Reading a Binding Site Through Substitutions: A Minibinder Against a PAS Domain

This site asks a binder to satisfy two kinds of surface at once. One part of the target is a short strand with a greasy stretch of chain leading into it, which offers open backbone hydrogen-bonding groups alongside hydrophobic side chains. The other is a helix face carrying acidic, hydroxyl and basic groups, where a buried polar atom left without a partner is costly. The target is a PAS domain-containing protein from Skermanella; PAS domains are widespread sensory modules. The binder is an 82-residue minibinder. Every structure here is a computed model, and every effect on binding is likewise a calculation, not a laboratory measurement.

Target sequence: MLLNDLKQITVNSFGIAEEVVDSTVVARSPFQSRLTEQLFRWWEKVSVDGIPQWSAFDITSHPALASNIYIVKALDCGSFQLRLYGERAIQIIGHNATGEVITSTSQGAISEHLHSYFTRVLAAGKCWRCRGPLLYAGREHRQFESIDIPMCRYGPEPDTILGVIDLLK

Starting binder sequence: MAKIEVEVEKKNSSASLIIKVDGRIVHVIFVIPESWKKLLEEFIKKIDPKDPENRELLKKLKEAKKEIEEHFKELEEKEKKQ

Folding the sequences together gives this model.
Amino acid sequence: MLLNDLKQITVNSFGIAEEVVDSTVVARSPFQSRLTEQLFRWWEKVSVDGIPQWSAFDITSHPALASNIYIVKALDCGSFQLRLYGERAIQIIGHNATGEVITSTSQGAISEHLHSYFTRVLAAGKCWRCRGPLLYAGREHRQFESIDIPMCRYGPEPDTILGVIDLLK
Amino acid sequence: MAKIEVEVEKKNSSASLIIKVDGRIVHVIFVIPESWKKLLEEFIKKIDPKDPENRELLKKLKEAKKEIEEHFKELEEKEKKQ
């Protein structure tokens, strides 16, 4: 069936492949990072009955993830605030994005992409995986893998994204 | 039969082609003026036109590609005004 062919990874204009990920996708294309895989396995366990509550995530149970974690908060206006970036996540992206706000009118294709992507992560209510070149600091030959999980924290609707980003070797 | 929708999201310097099946997003391609044509043409080529399930999808993809082309032409014209 062709709809299964649409699950083949295609890259966007930045060379980044983005996909909704579940166990079928993982069987065909395993995670390349142990850290993204660890967060995916946690999500898989806690999402059986729907979108996980923020309280379900306990970082002390996942100490290996702590430096690679980032958190994105959805704002009422449809914008996103980048709330927390772990030390390794900052090193990978090349700057500390904590506190930055991305709006639907933010300048530049990278900000437009992030806004569209975070909007889709929340709307889908499912885990997303990205793979591709790093866009910052002249590191385009380096590859990353990330996972982004929609969660409910401040209300009944998805309003928070828990993510892990890692460099691939 | 599954309901297939193809939508275009337009932004100030980019666009996204979005495929939905029964209201759920199954695929997204984010594009910019420098590479949209090559990427969308390569994606459409991967879709088997002989499969009757793909006829509606291919028609909608070609319509969306045209909408993206028009969007980027409009953006180019705005830049010439300045």
């Amino acid at each position: 069936m062709l709809l299964n062919d649409l699950k083949q990874i295609t890259v966007n204009s930045f060379g980044i492949a983005e996909e909704v990920v579940d166990s079928t996708v993982v069987a065909r294309s395993p995670f390349q990072s142990r850290l993204t895989e660890q967060l995916f396995r946690w999500w898989e366990k806690v999402s059986v009955d729907g979108i996980p509550q923020w309280s379900a995530f306990d970082i002390t149970s996942h100490p290996a993830l702590a430096s690679n974690i980032y958190i994105v908060k959805a704002l009422d206006c449809g914008s996103f605030q980048l709330r927390l970036y772990g030390e390794r996540a900052i090193q990978i992206i090349g700057h500390n994005a904590t506190g930055e706000v991305i709006t639907s009118t933010s300048q530049g294709a990278i900000s437009e992409h992030l806004h569209s992507y975070f909007t889709r992560v929340l709307a889908a209510g499912k885990c997303w995986r990205c793979r591709g070149p790093l866009l910052y600091a002249g590191r385009e030959h380096r590859q990353f893998e990330s996972i982004d999980i929609p969660m409910c924290r401040y209300g009944p609707e998805p309003d928070t994204i828990l993510g892990v980003i890692d460099l691939l070797k | 039969m599954a309901k297939i929708e193809v939508e275009v999201e337009k932004k100030n310097s980019s666009a996204s082609l979005i495929i939905k099946v029964d209201g759920r997003i199954v695929h997204v391609i984010f594009v910019i003026p420098e590479s949209w044509k090559k990427l969308l043409e390569e994606f459409i080529k991967k879709i088997d036109p002989k499969d009757p399930e793909n006829r509606e999808l291919l028609k909608k993809l070609k319509e969306a590609k045209k909408e993206i082309e028009e969007h980027f032409k409009e953006l180019e014209e705005k830049e010439k005004k300045q």

In the starting model, the binder's loop residues Asn12, Ser13 and Ser14 hydrogen-bond to target Glu112, while Glu9 reaches target Ser116. Binder strand 3 (residues 24 to 31) lies along the target strand, with Phe30 packed among target Asn12, Phe14, Glu112 and His113. Each design below is compared with the parent sequence, the best found up to that point.

The first design carries Ser13→Met/Ile29→Phe/Ile47→Asn. Ser13 hydrogen-bonds to target Glu112 through backbone and side chain, Ile29 grazes target Thr10 and Val11, and Ile47 has no steady contact. The combination is predicted to destabilize the complex severely, and the model no longer settles on a reliable placement. Methionine cannot replace serine's side-chain hydrogen bond, which may contribute, but the three changes are not separated. The parent sequence stands.

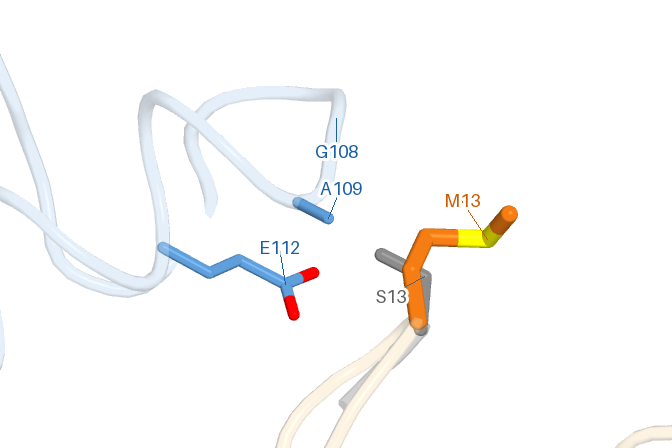
Ser13→Met near target Gly108, Ala109 and Glu112, with the variant laid onto the earlier pose; the old side chain is gray, the new one orange and the target residues blue. Here and below, any dashes link polar atoms that lie close in one sampled model; the description keeps to bonds found in a majority of the models.

The next design has one substitution, Val26→Ala, in strand 3, where valine packs against target Leu6. Predicted affinity is essentially unchanged, and the parent sequence is kept. Ala26 gives up that packing, as expected of a smaller side chain, but its backbone now hydrogen-bonds to target Lys7, which may offset the loss.

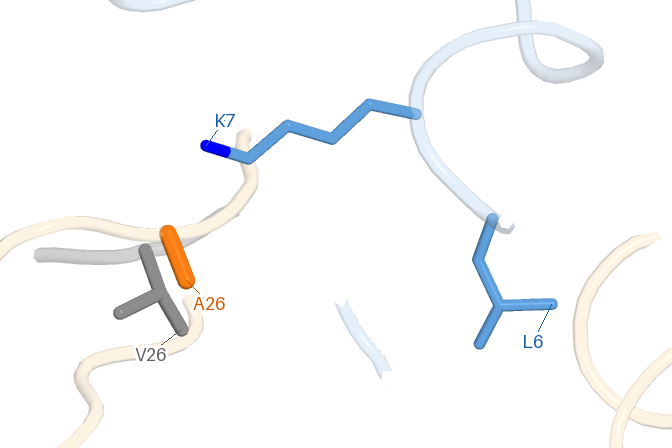
Val26→Ala beside target Leu6 and Lys7.

Val21→Ile/Phe30→Thr changes two strand positions. Val21 packs on target Leu3; Phe30 fills the space between target Asn12, Phe14, Glu112 and His113 and pairs by backbone with target Ser13. The pair is predicted to impair binding, so neither change is carried forward. Ile21 touches more, adding target Leu2 and Leu6, whereas Thr30 keeps the backbone pairing but packs only on target His113. Loss of the large aromatic surface is a plausible reason.

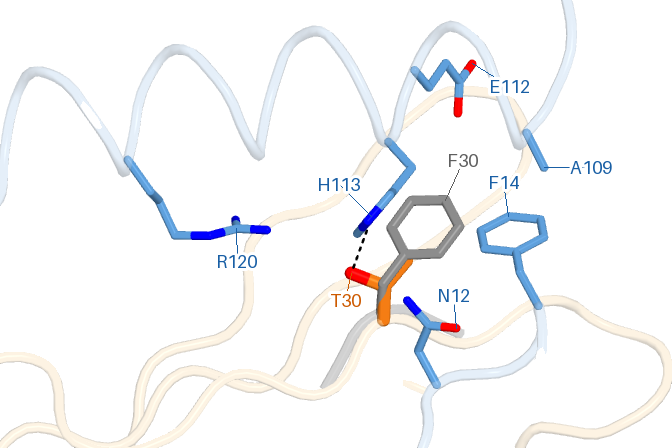
Phe30→Thr among target Asn12, Phe14, Ala109, Glu112, His113 and Arg120.

In Glu9→Asp/Ile47→Pro, the first position hydrogen-bonds to target Ser116 and the second, in a loop, has no steady contact. The design is predicted to destabilize the complex by a large margin, with no dependable pose, and is set aside. Aspartate keeps the charge but is shorter, so it may reach target Ser116 less well; the share due to proline is unknown.

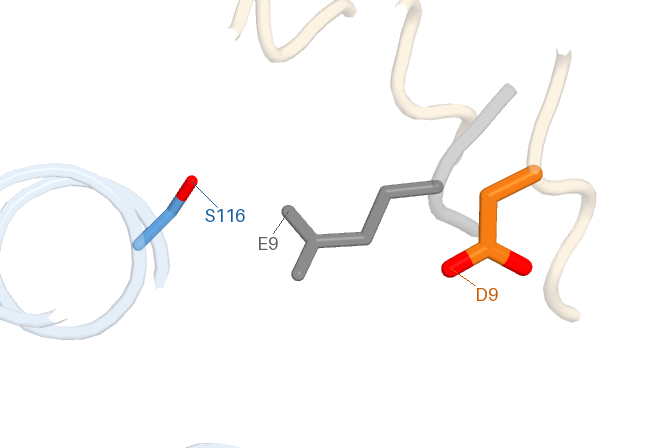
Glu9→Asp near target Ser116.

Lys11→Leu/His27→Val/Ser35→Gly alters three polar residues. Lys11 packs on target Glu112 and hydrogen-bonds to target His115, His27 hydrogen-bonds to target Thr10 and to the backbone of Leu6, and Ser35 hydrogen-bonds to target Ser13. Together they are predicted to improve binding, and all three enter the new parent sequence. The pose shifts: Val27 packs on target Ile9, Leu11 still packs on target Glu112, and the backbones of Val26 and Val28 pair with target Ile9. A greasy side chain suits the hydrophobic target Ile9, though the gain cannot be assigned to one change.

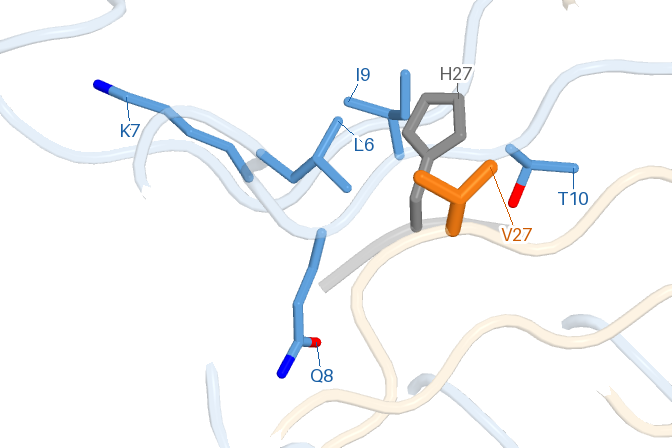
His27→Val beside target Leu6, Lys7, Gln8, Ile9 and Thr10.

Ile25→Val/Val26→Phe/Val31→Lys falls entirely in strand 3. Ile25 brushes target Gln8, Val26 pairs by backbone with target Ile9, and Val31 brushes target Ser13. Predicted affinity decreases greatly, leaving the parent sequence in place. Phe26 packs on target Leu6 and Lys7, but its backbone pairing is gone and Lys31 finds no steady partner. The bulk of phenylalanine may disturb the strand's fit.

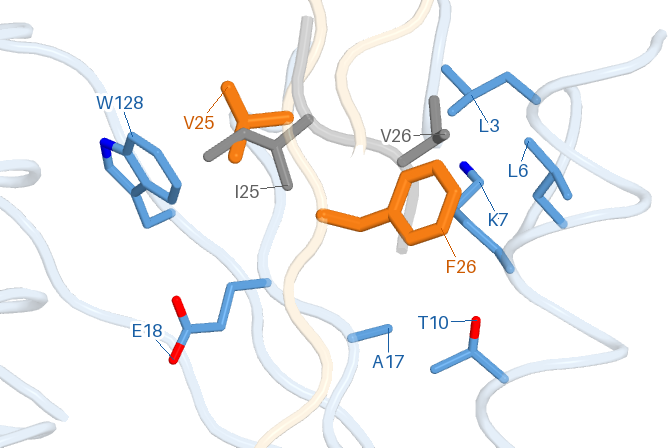
Val26→Phe and Ile25→Val near target Leu3, Leu6, Lys7, Thr10, Ala17, Glu18 and Trp128, with the old binder laid onto the new pose.

Val26→Gln/Ile32→Gln puts two polar amides where Val26 pairs by backbone with target Ile9 and Ile32 both packs on target Ser13 and Phe14 and hydrogen-bonds to Ser13 through its backbone. This is predicted to destabilize the complex strongly, and the parent sequence is retained. The binder adopts a different pose, with Gln26 on target Leu3 and Gln32 only grazing target Ala109 and Leu135. Glutamine is a poor match for greasy surroundings, a likely factor at either site.

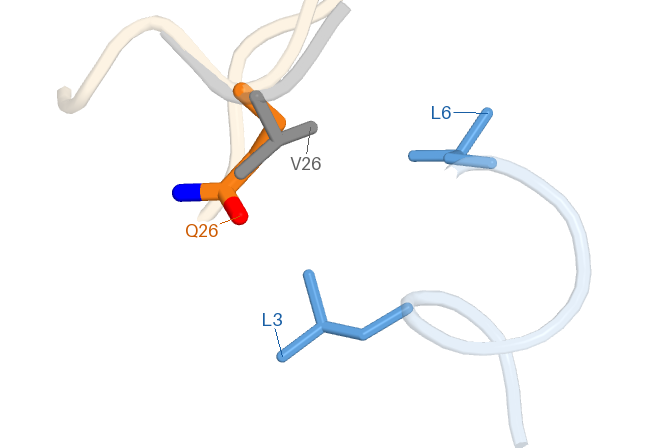
Val26→Gln near target Leu3 and Leu6, with the old binder laid onto the new pose.

Phe43→Lys/Ile47→Trp/Glu53→Lys affects the helical side of the binder. Phe43 packs on target Met1; the other two have no steady contact. The design is predicted to impair binding and is not adopted. Lys43 now packs on target Val11, Trp47 merely brushes target Leu6, and Lys53 remains free. Replacing an aromatic ring with a charged chain beside hydrophobic residues may account for part of this.

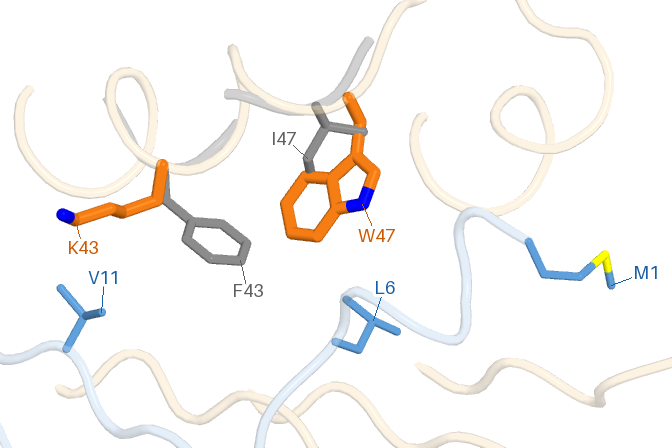
Phe43→Lys and Ile47→Trp near target Met1, Leu6 and Val11.

Asn12→Arg/Ser16→Tyr enlarges two residues facing the target helix. Asn12 hydrogen-bonds through its backbone to target Glu112, and Ser16 lies lightly against target Ser116. Predicted affinity falls sharply, no trustworthy pose emerges, and the parent sequence remains. Crowding by the two larger side chains is a reasonable suspicion, not a demonstrated cause.

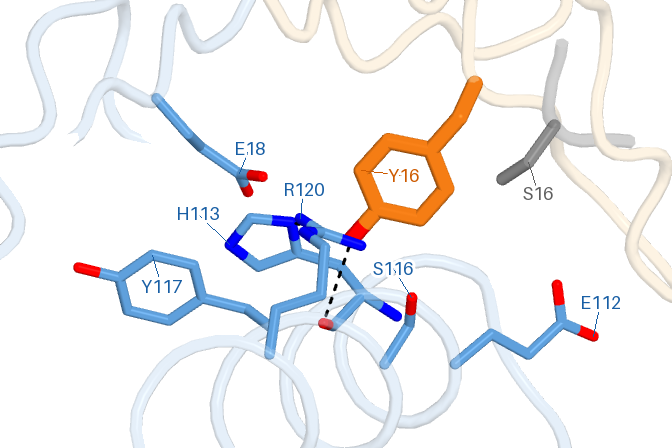
Ser16→Tyr near target Glu18, Glu112, His113, Ser116, Tyr117 and Arg120.

In Ser13→Lys/Lys46→Gln/Pro52→Glu, Ser13 packs on target Gly108 and Ala109 with a backbone hydrogen bond to Glu112, Lys46 packs on and pairs by backbone with target Met1, and Pro52 has no steady contact. The trio is predicted to destabilize the complex, and none of it is kept. Lys13 preserves its predecessor's contacts, but Gln46 loses the pairing with target Met1, and Ser14 loses its hydrogen bonds to target Glu112. Those lost hydrogen bonds may outweigh a new salt bridge from Glu9 to target Arg120.

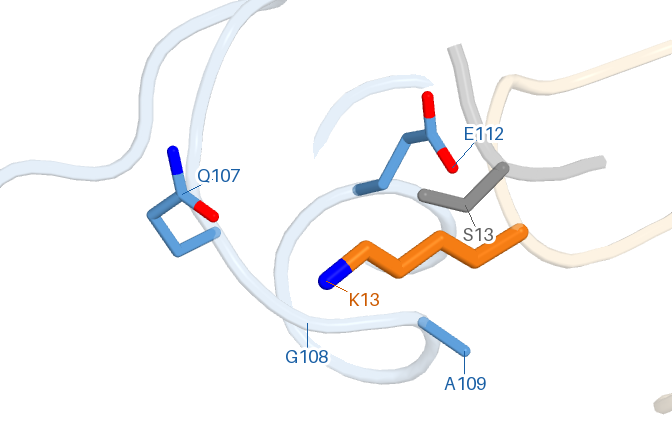
Ser13→Lys near target Gln107, Gly108, Ala109 and Glu112.

Ser16→Asn stands alone, at the strand 2 position that touches target Ser116 only lightly. It is predicted to stabilize the complex, and Asn16 joins the parent sequence. The new side chain hydrogen-bonds to target Ser116, a sensible match of polar groups, while the pose shifts slightly around it.

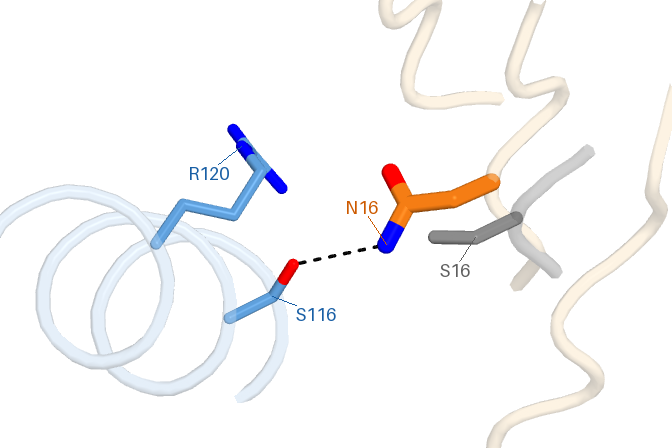
Ser16→Asn near target Ser116 and Arg120.

Gly35→Ser restores the serine of the starting design at a loop position with no steady contact. Predicted affinity decreases, so glycine stays. Ser35 does regain its hydrogen bond to target Ser13, yet Val27 loses its packing on target Leu6. That hydrogen bond evidently does not pay for itself in the model, perhaps because the hydrophobic contact matters more.

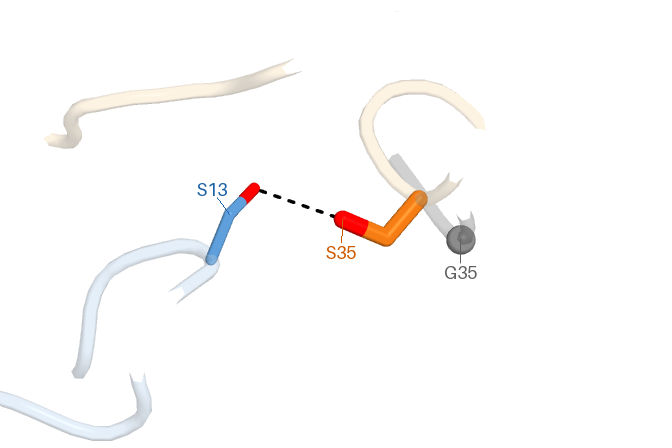
Gly35→Ser beside target Ser13.

Asn12→Met is another single substitution, at a loop residue brushing target Thr105, Ser106 and Glu112. It is predicted to leave binding about where it was, and asparagine is retained. Met12 packs on target Thr105 and forms a backbone hydrogen bond to target Glu112, an interaction that does not depend on a polar side chain.

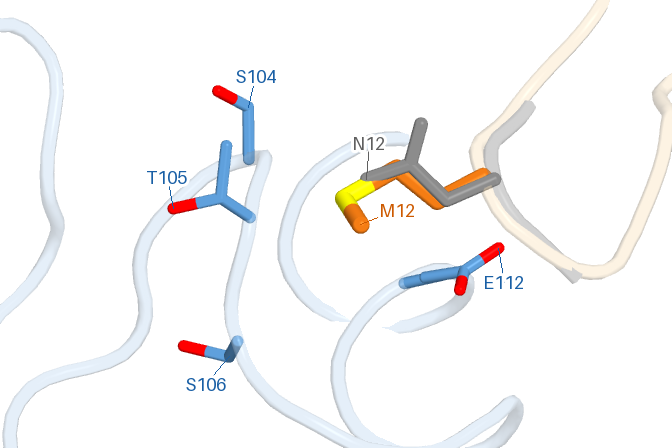
Asn12→Met near target Ser104, Thr105, Ser106 and Glu112.

Val26→Leu/Val31→Glu/Ile32→Thr returns to strand 3 and its end. Val26 skims target Leu3 and Lys7, Val31 skims target Ser13, and Ile32 packs on target Ser13 and Phe14 with a backbone hydrogen bond to Ser13. The set is predicted to impair binding drastically and is dropped. Leu26 packs more fully, on target Leu3, Leu6 and Lys7, and Glu31 hydrogen-bonds to the backbone of target Gly15. Thr32, however, leaves its old partners for target Leu135, and Ser14 lets go of target Glu112; losing these anchors may explain the decline.

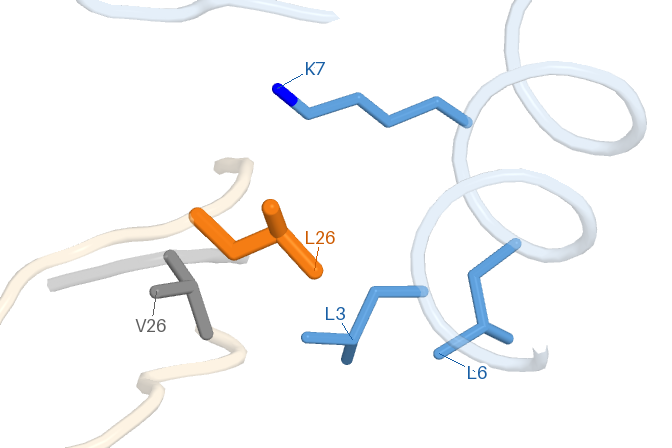
Val26→Leu near target Leu3, Leu6 and Lys7.

Val31→Phe/Phe43→Trp enlarges one residue that skims target Ser13 and another that packs on target Leu6. Predicted affinity barely moves, and the parent sequence is unchanged. Phe31 still only skims target Ser13. Trp43 keeps target Leu6 and adds packing and a hydrogen bond to target Thr10, while Val27 loses target Leu6, a possible trade-off.

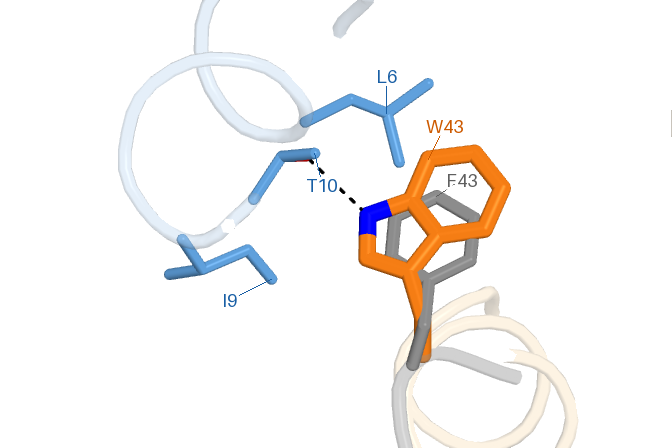
Phe43→Trp near target Leu6, Ile9 and Thr10.

Ile19→Val/Phe30→Tyr/Asn54→His touches three regions: Ile19 packs on target Leu6, Phe30 sits among target Asn12, Phe14, Ala109, Glu112 and His113, and Asn54 brushes target Leu2. The design is predicted to destabilize the complex markedly and goes no further. Val19 touches target Leu6 only lightly, His54 packs on target Leu2, and Tyr30 retains most of its contacts while hydrogen-bonding to the backbone of target Ala109. These contacts do not explain so large a loss.

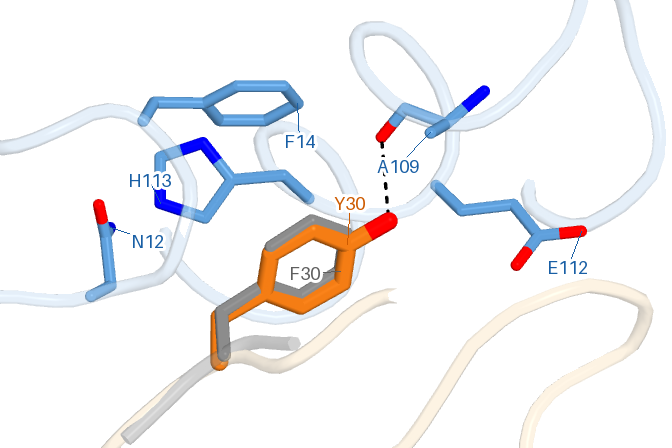
Phe30→Tyr near target Asn12, Phe14, Ala109, Glu112 and His113.

Ile19→Val/Arg24→Glu repeats the valine with a different partner. Ile19 packs on target Leu6; Arg24 has no steady contact. Binding is predicted to improve, and both changes pass into the parent sequence. Neither new residue holds a steady contact, although Val26 now packs on target Leu6 and Ser13 on target Gly108 and Ala109. The contacts give no direct reason, and the two effects are not separated.

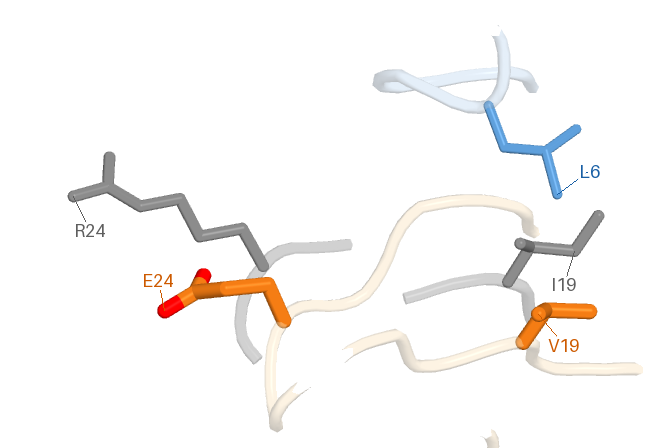
Ile19→Val and Arg24→Glu, with target Leu6.

Asp51→Glu lengthens an acidic loop residue that packs on target Leu2. The prediction is practically level, and aspartate is kept. Glu51 loses that contact, and Glu53 loses its packing on target Leu3, so these contacts appear to contribute little in the model.

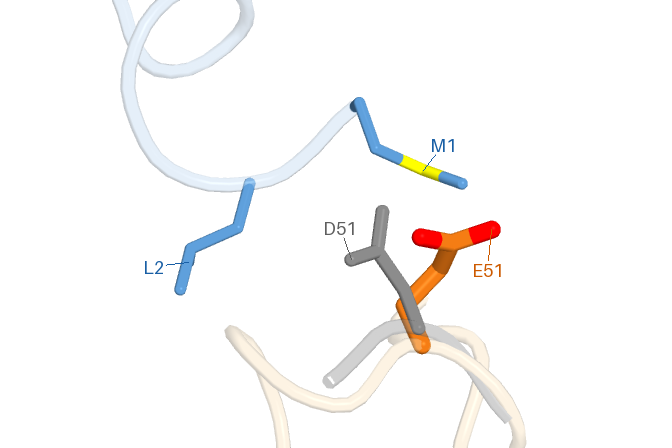
Asp51→Glu near target Met1 and Leu2.

The best design overall is therefore the parent sequence that already held Asn16, Val19 and Glu24 alongside Leu11, Val27 and Gly35. Its predicted affinity is far higher than that of the starting design.

Final binder sequence: MAKIEVEVEKLNSSANLIVKVDGEIVVVIFVIPEGWKKLLEEFIKKIDPKDPENRELLKKLKEAKKEIEEHFKELEEKEKKQ

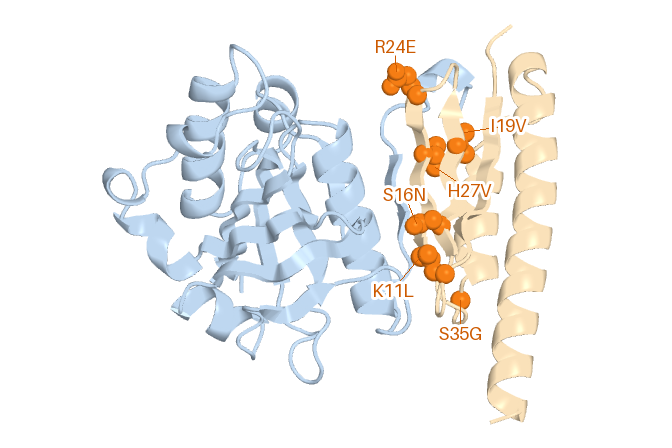
The whole final complex, with the target pale blue, the binder pale orange and the side chains that differ from the start shown as orange spheres.

The predictions favor a binder that pairs its strand 3 backbone with target residues Gln8 to Ser13 and covers the neighboring greasy surface. Position 27 appears to want a hydrophobic side chain such as valine, and position 30 an aromatic one: phenylalanine is the best seen, though threonine and tyrosine were tried only in company. Position 26 tolerates alanine, while phenylalanine, glutamine and leucine appeared only in combinations that fared badly, so valine is the cautious choice. Ile32 is also best left alone, on similarly mixed evidence.

Against the target helix, loop residues 12 to 14 supply hydrogen bonds to Glu112, largely through their backbone, so side chain 12 has some freedom: methionine is tolerated. At position 16, a modest polar residue is favored, with asparagine matching target Ser116. Glycine is preferred at position 35, even though serine gains a hydrogen bond. At the other end, Lys46 and Asp48 pair by backbone with target Met1, and an aromatic residue suits position 43. The main things to avoid are polar or charged side chains against the hydrophobic strand surface, and the assumption that one more contact must mean tighter predicted binding.